The starting design is an antibody Fv that sits against a largely helical face of the UPF0102 protein CLFO_22760, from Eubacteriales.

Target: MKKKTGHYGEQLSRKYFINKGYLILNSNYRTRLGEIDIIAQKDDTIIFVEVKTRKTMTFGLAREAVNYKKQVTLIKLAEQYIQYKKLKNMNFRFDVMEVQWNENKNQYEINHIENAF

Starting design: VH: EVQLQESGPSLVKPSQTLSLTCSVTGDSISSVLWSWIRKFPGNKLEYMGYIPRLVNPKYHPSLKSRISITRDTSKNQYYLQLNSVTTEDTATYYCAREEDYYWGQGTSVTVSS VL: DIVLTQSPATLSVTPGDSVSLSCRASQSISDDLHWYQQKSHESPRLLIKYASELLSGIPSRFSGSGSGTDFTLSINSVETEDFGMYFCQQVQYFPFTFGGGTKLEIK

Structure prediction before any mutation:
Amino acid sequence: MKKKTGHYGEQLSRKYFINKGYLILNSNYRTRLGEIDIIAQKDDTIIFVEVKTRKTMTFGLAREAVNYKKQVTLIKLAEQYIQYKKLKNMNFRFDVMEVQWNENKNQYEINHIENAF
Amino acid sequence: EVQLQESGPSLVKPSQTLSLTCSVTGDSISSVLWSWIRKFPGNKLEYMGYIPRLVNPKYHPSLKSRISITRDTSKNQYYLQLNSVTTEDTATYYCAREEDYYWGQGTSVTVSS
Amino acid sequence: DIVLTQSPATLSVTPGDSVSLSCRASQSISDDLHWYQQKSHESPRLLIKYASELLSGIPSRFSGSGSGTDFTLSINSVETEDFGMYFCQQVQYFPFTFGGGTKLEIK
């Protein structure tokens, strides 16, 4: 079940990508295998994005990566999307967006990790 | 039955490029990761990287500047290139399909003058 | 990189003994750990995935346990075919690192 904070993190991430010149192709692309949070395109590059929102009250945790099981799932979903949309002659990339509350600045901050996996 | 078979030279000179081929036969509907793993003398295993069926490969950071993993889906093969080899690259090289946990037989490569 | 430390390095036993092999991670990896067996002149074979999931076709005398940083592979009543090397592999963070191995040998 997705919480209100998770929706806000995804909304901030979409705005970030639009600001960077990306076209949002899909949000929450779902199949029976699972979900891709954001699919976006810039030039001949399509990115598949996992959005991770961190708790604001506890910071100092080790940076979480996308584990093997999640990587396999996201790759399978991306390949389903590629075949469904019949995409050709494109570059594909998997990115992570970390969305974190900054207590000192009283605001959310975004860390964009390109080629996360 | 799924089978993976490595092929390539057993001896490579320092500074040259090591090129290996993994030939895949059989059916599978579940695997997305095709990997290269090597075992050094002394039983140390290193996961070198993977290539999915349709998207870009991922490489071990220590190898990123000199490794290339590519595929040819029409031949059902994928490949390892390792540039600028040294004697430290002497190992048994395995190709593997990680999700189904099938490993090839392995091929021994010695890097020596 | 996440370091996996396997102990003991060598374990000498008589068939029929029960044994436990240890794998310790340098940071928490949840249950994202696999166990492999490699016999002489063979490729590695996966026994346990995700700490405790026994693969189909692997004898029930094998079991895995643990989470976080401490993991155990147990073999109840070792058989002669079980002798060889055992490796753990973490699959939480790329690169997916392996432990140094435990050699299970006949006493």
């Amino acid at each position: 079940m997705k919480k209100k904070t998770g929706h806000y993190g995804e909304q901030l991430s979409r705005k970030y990508f639009i600001n960077k010149g990306y076209l949002i192709l899909n949000s929450n692309y779902r199949t029976r295998l699972g979900e891709i949070d954001i699919i976006a395109q810039k030039d001949d590059t399509i990115i598949f994005v996992e959005v991770k929102t961190r708790k604001t009250m506890t910071f100092g945790l080790a940076r979480e990566a996308v584990n093997y099981k999640k990587q396999v799932t996201l790759i399978k979903l991306a390949e389903q999307y590629i075949q469904y949309k019949k995409l050709k002659n494109m570059n594909f990339r998997f990115d992570v967006m970390e969305v974190q509350w900054n207590e000192n600045k009283n605001q959310y901050e975004i860390n964009h990790i390109e080629n996360a996996f | 039955e799924v089978q993976l078979q490595e092929s390539g030279p057993s001896l490579v000179k320092p500074s040259q490029t090591l090129s290996l081929t993994c030939s895949v036969t059989g059916d599978s509907i579940s695997s997305v990761l095709w990997s290269w793993i090597r075992k050094f003398p002394g039983n140390k295993l290193e996961y070198m990287g993977y290539i999915p069926r349709l998207v870009n490969p991922k490489y071990h950071p220590s190898l990123k500047s000199r490794i290339s993993i590519t595929r040819d889906t029409s031949k059902n093969q994928y490949y390892l290139q390792l540039n600028s080899v040294t004697t430290e690259d002497t190992a048994t090289y395995y190709c593997a399909r990680e999700e189904d946990y099938y490993w090839g037989q392995g091929t021994s490569v010695t890097v020596s003058s | 990189d996440i370091v996996l430390t396997q102990s003991p390095a060598t374990l000498s036993v008589t068939p029929g003994d029960s044994v436990s092999l240890s794998c310790r991670a340098s940071q928490s990896i949840s249950d994202d750990l696999h166990w492999y067996q490699q016999k002489s002149h063979e490729s590695p074979r996966l026994l346990i995935k995700y700490a405790s999931e026994l693969l189909s076709g692997i004898p029930s005398r094998f079991s895995g346990s643990g989470s976080g940083t401490d993991f155990t592979l147990s073999i109840n009543s070792v058989e002669t075919e079980d002798f060889g090397m055992y490796f753990c592999q973490q699959v939480q963070y790329f690169p997916f690192t392996f432990g140094g191995g435990t050699k299970l040998e006949i006493k």

Numbering runs sequentially along each chain. The light chain gathers around target N67, Y68 and K69, while the heavy chain follows the helix from Y68 to Q83 and reaches target F92, F94 and F117. All structures are computed, as is every verdict on whether a swap strengthens, weakens or maintains binding. Each candidate is built on the best design so far, the baseline, and compared with it.

The first candidate is light-chain V91I, in CDR-L3, where valine rests against target Y68 and shares a backbone hydrogen bond with it. Predicted binding is about the same, so the baseline stays. Isoleucine keeps the packing, although the hydrogen bond goes, as does the hold of light-chain D32 on target N67.

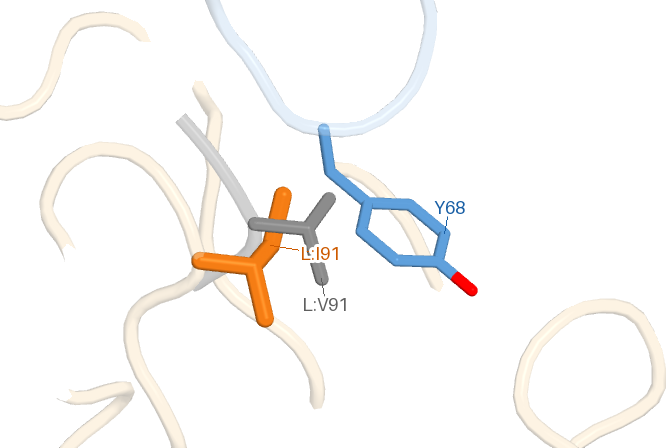
Light-chain V91I beside target Y68, with the old side chain gray, the new one orange and target residues blue. Throughout, dashed lines are the polar contacts of just the one model drawn; the text goes by what most predictions agree on, which may be fewer bonds.

Heavy-chain S30M/E98R changes a serine that grazes target K76 and a glutamate that lies against target Y68. This candidate is predicted to bind far worse and is dropped. No reliable pose emerges. The charge reversal may be disruptive, but neither swap can be blamed separately.

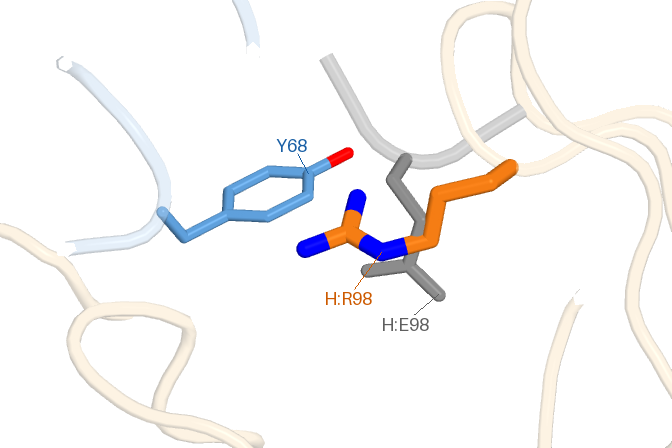
Heavy-chain E98R with target Y68.

Next, heavy-chain R53I is paired with light-chain Q92Y. The arginine's backbone bonds to target E79, and the glutamine touches target N67. Predicted binding is far worse, leaving the baseline in place. The complex cannot be modelled with confidence, so contacts offer no explanation.

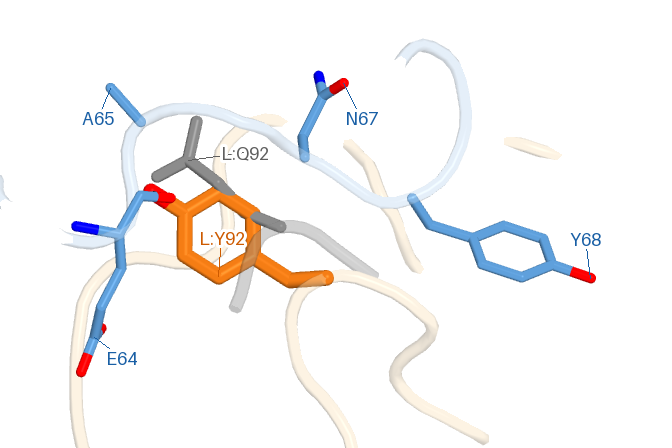
Light-chain Q92Y near target E64, A65, N67 and Y68.

Heavy-chain P52E replaces a CDR-H2 proline that leans on target I75. It is predicted to bind worse and is set aside. Glutamate still reaches I75 but lies close to target E79, and the pose shifts, taking heavy-chain V32 off the helix. Repulsion between the negative charges is the likely cause.

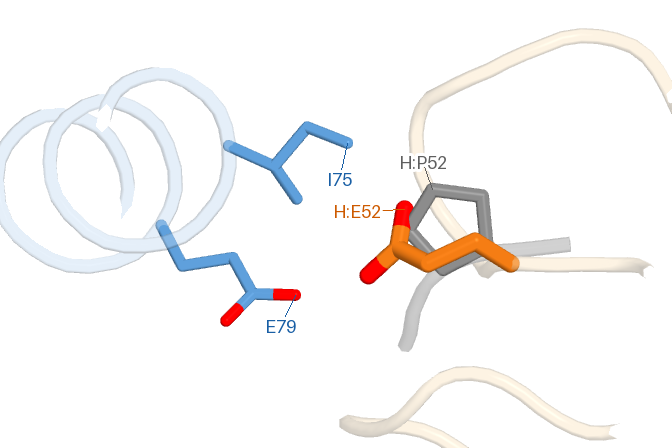
Heavy-chain P52E with target I75 and E79.

Heavy-chain Y50V shortens a tyrosine that only brushes target Q71, I75 and F117. The candidate is predicted to bind worse, so tyrosine stays. There is no dependable pose to inspect, but the ring may fill space or support its loop in a way valine cannot.

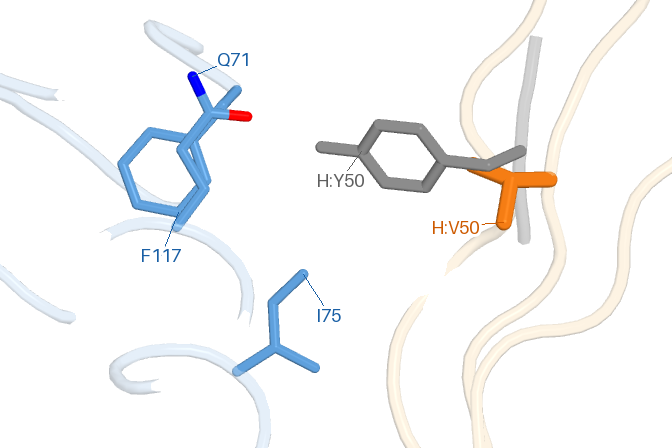
Heavy-chain Y50V among target Q71, I75 and F117.

In heavy-chain K58L, the original lysine hydrogen-bonds to the backbone of target N115 and lies against target F117. This candidate is predicted to bind far better and becomes the baseline. Leucine gives up the bond but stays on F117. Meanwhile, heavy-chain Y50 settles onto target I75, and heavy-chain N56 gains a backbone bond with target F92. A nonpolar side chain probably suits the phenyl ring's surroundings because it has no charge to pull out of water.

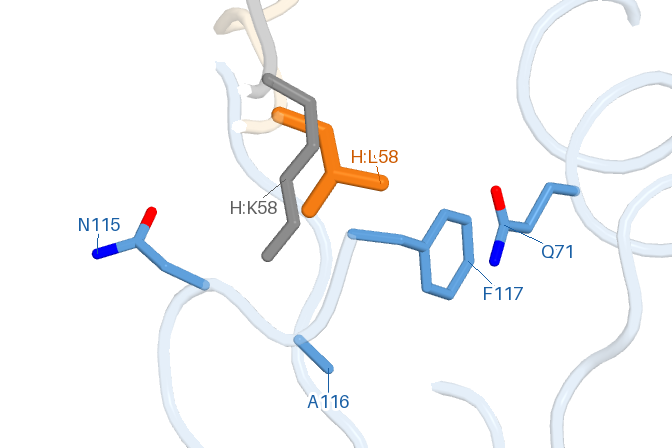
Heavy-chain K58L with target Q71, N115, A116 and F117.

Light-chain D32A/Y93T alters an aspartate hydrogen-bonded to target N67 and a tyrosine resting on target A65. The pair is predicted to bind far worse and is discarded. Alanine makes no lasting contact, while threonine turns to target E64 and bonds to its backbone. Losing the grip on N67 or the aromatic bulk could matter, though the effects cannot be separated.

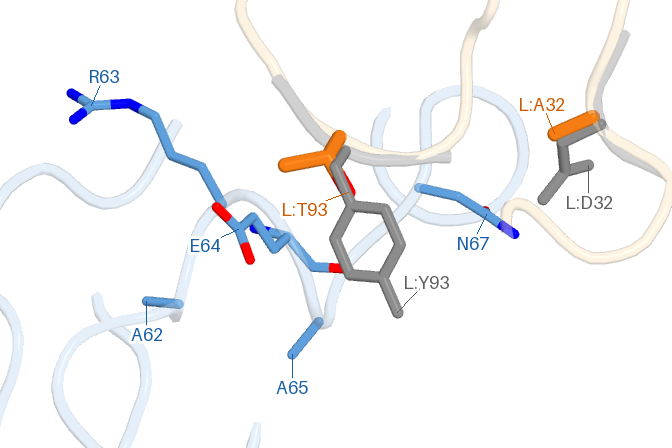
Light-chain D32A/Y93T near target E64, A65 and N67.

Light-chain Y93L/F96L exchanges the rings that touch target A65 and Y68, respectively. Predicted to bind better, it becomes the baseline. Light-chain L93 now meets target N67, and light-chain L96 keeps the Y68 contact. Target Y68 also gains packing from heavy-chain Y50 and a backbone bond with light-chain Q92, although some hydrogen bonds elsewhere disappear. Together, the smaller side chains may let Y68 seat more snugly between the chains.

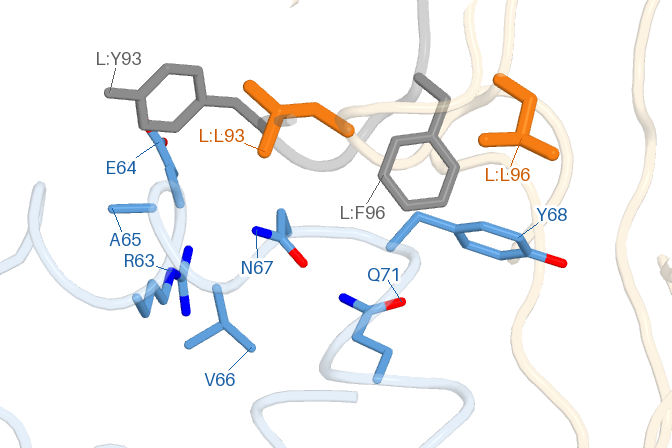
Light-chain Y93L/F96L with target A65, N67, Y68 and Q71.

Heavy-chain R53L returns to the arginine whose backbone bonds to target E79. Predicted binding hardly moves, and arginine is retained. Leucine makes the same bond, as one would expect of an interaction that uses the main chain.

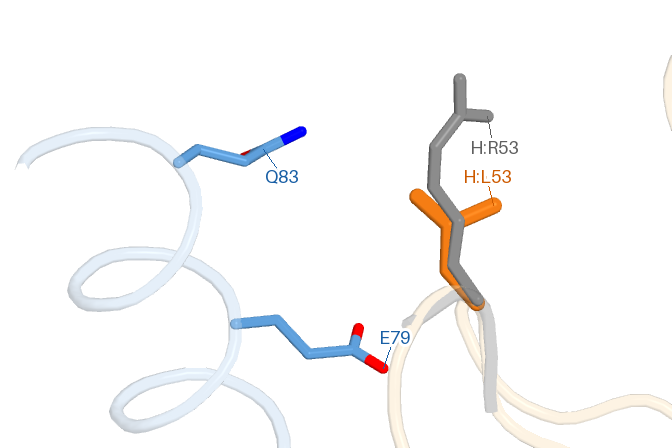
Heavy-chain R53L beside target E79 and Q83.

Light-chain L93N puts an amide in place of the leucine touching target N67. It is predicted to bind about equally well, so the baseline holds. Asparagine only skims target N67 and Y68, which suggests that close packing here contributes little.

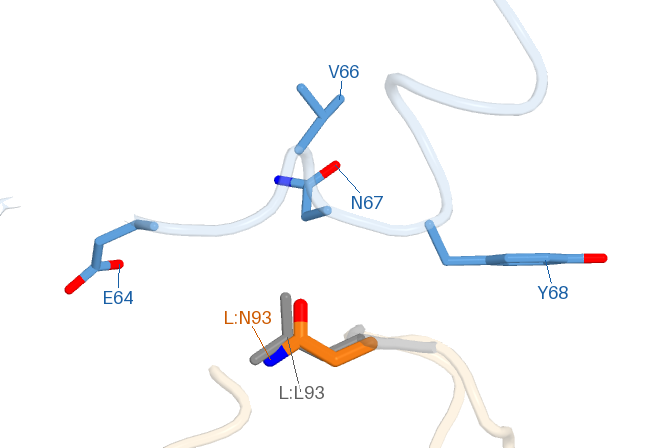
Light-chain L93N near target N67 and Y68.

Heavy-chain L33R/L54K replaces one leucine on target V72 and another that lies along target E79, I82 and Q83, with its backbone bonded to E79. Binding is predicted to be far worse, and both leucines stay. No trustworthy pose is found. Placing charges against nonpolar parts of the helix is a plausible cost, but either swap could be responsible.

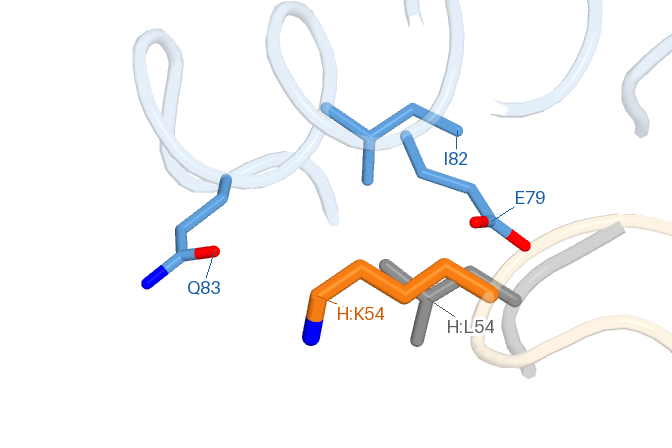
Heavy-chain L54K with target E79, I82 and Q83.

Heavy-chain P52T/L54P changes the proline on target I75 and that same leucine along E79, I82 and Q83. This candidate is predicted to bind far worse and is not kept. Threonine still touches I75, but the new proline moves to target I75 and F92, which heavy-chain V55 no longer reaches. The backbone bond to E79 also vanishes. Proline has no amide hydrogen to donate, which may explain part of the pair's effect.

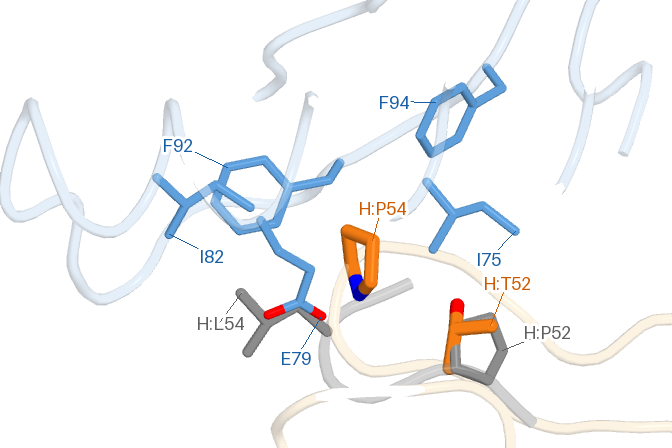
Heavy-chain P52T/L54P near target I75, E79, I82 and F92, with the old binder laid onto the new pose.

Heavy-chain V32E/L33Y acts on CDR-H1, where valine touches target K76 and leucine touches target V72. The pair is predicted to bind better and is carried forward as the baseline. Glutamate finds no steady partner, whereas tyrosine spans target I75, K76 and E79 and hydrogen-bonds to E79. Heavy-chain R53 gains a salt bridge to E79, and heavy-chain Y50 and L58 engage target Q71. The contacts point to tyrosine's reach and hydroxyl group, but that swap is never tested alone.

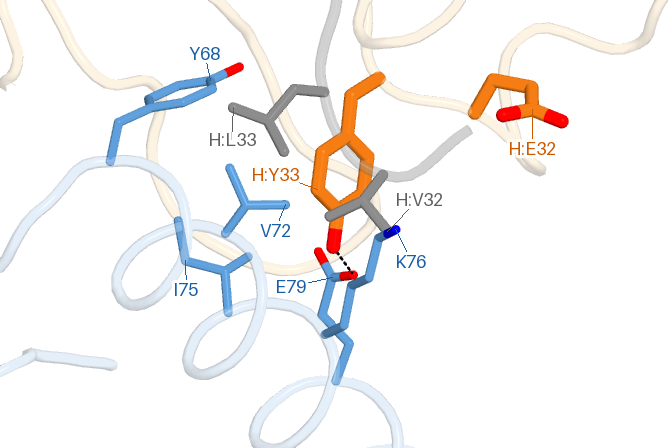
Heavy-chain V32E/L33Y with target V72, I75, K76 and E79.

Light-chain L93F substitutes a ring for the leucine against target N67. Predicted binding is essentially unchanged, and leucine remains. Phenylalanine touches target V66 as well as N67, so this position seems to tolerate varied side chains without rewarding extra contact.

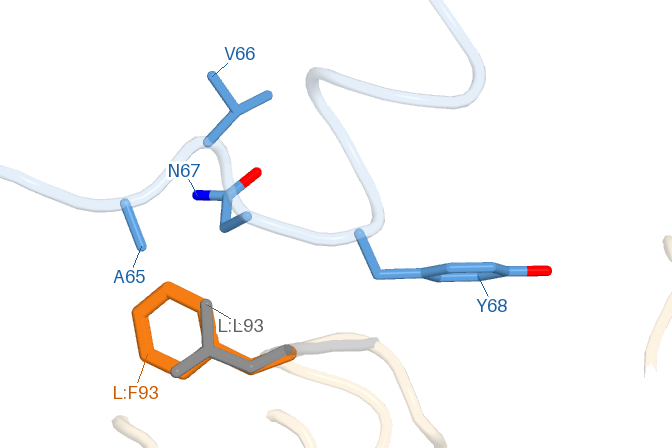
Light-chain L93F beside target V66 and N67.

Heavy-chain E98F comes with light-chain Q92N. Both original residues hydrogen-bond to target Y68, the glutamine through its backbone. The candidate is predicted to bind about as well as the baseline and is not adopted. Phenylalanine covers target Y68 and V72, and asparagine preserves the backbone bond, but heavy-chain R53 loses its salt bridge to target E79. Gains and losses may cancel.

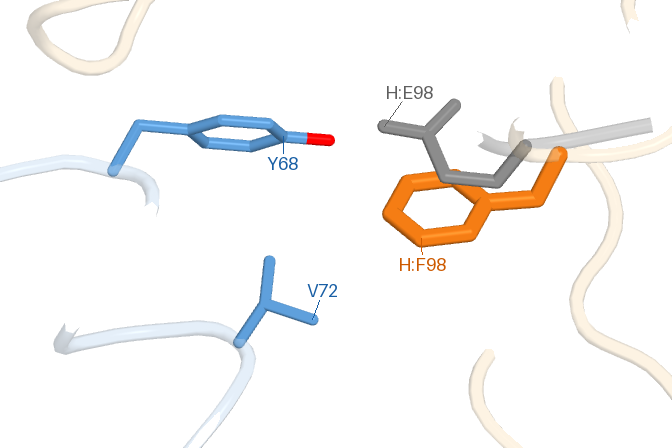
Heavy-chain E98F with target Y68 and V72.

The best design overall carries heavy-chain V32E/L33Y/K58L and light-chain Y93L/F96L. It is predicted to bind far better than the start, and its interface is modelled with confidence.

Final design: VH: EVQLQESGPSLVKPSQTLSLTCSVTGDSISSEYWSWIRKFPGNKLEYMGYIPRLVNPLYHPSLKSRISITRDTSKNQYYLQLNSVTTEDTATYYCAREEDYYWGQGTSVTVSS VL: DIVLTQSPATLSVTPGDSVSLSCRASQSISDDLHWYQQKSHESPRLLIKYASELLSGIPSRFSGSGSGTDFTLSINSVETEDFGMYFCQQVQLFPLTFGGGTKLEIK

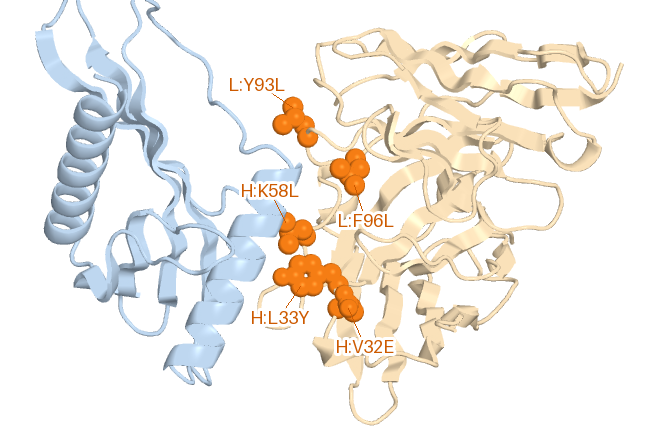
The whole final complex, with the target pale blue, the binder pale orange and side chains that differ from the start as orange spheres.

Against this target, the predictions favor a largely nonpolar CDR-H2: heavy-chain P52 on target I75, L54 along target I82, V55 on target F92 and F94, and L58 on target F117. Leucine in place of lysine at heavy-chain 58 is the clearest single gain. The favored design also has tyrosines at heavy-chain 33 and 50, which combine packing on the helix with hydrogen bonds to target E79 and Q71. Its salt bridges join heavy-chain R53 to target E79 and heavy-chain E99 to target K76.

Around target Y68, the predictions favor leucines at light-chain 93 and 96, introduced together, with a backbone bond from light-chain 92. Light-chain 93 also accepts asparagine or phenylalanine. They argue against an acid at heavy-chain 52, close to target E79, and against shrinking heavy-chain Y50 to valine. With less certainty, because the swaps came in pairs, they also discourage positive charges at heavy-chain 33, 54 and 98, a proline at heavy-chain 54, light-chain D32A/Y93T, and heavy-chain R53I combined with light-chain Q92Y.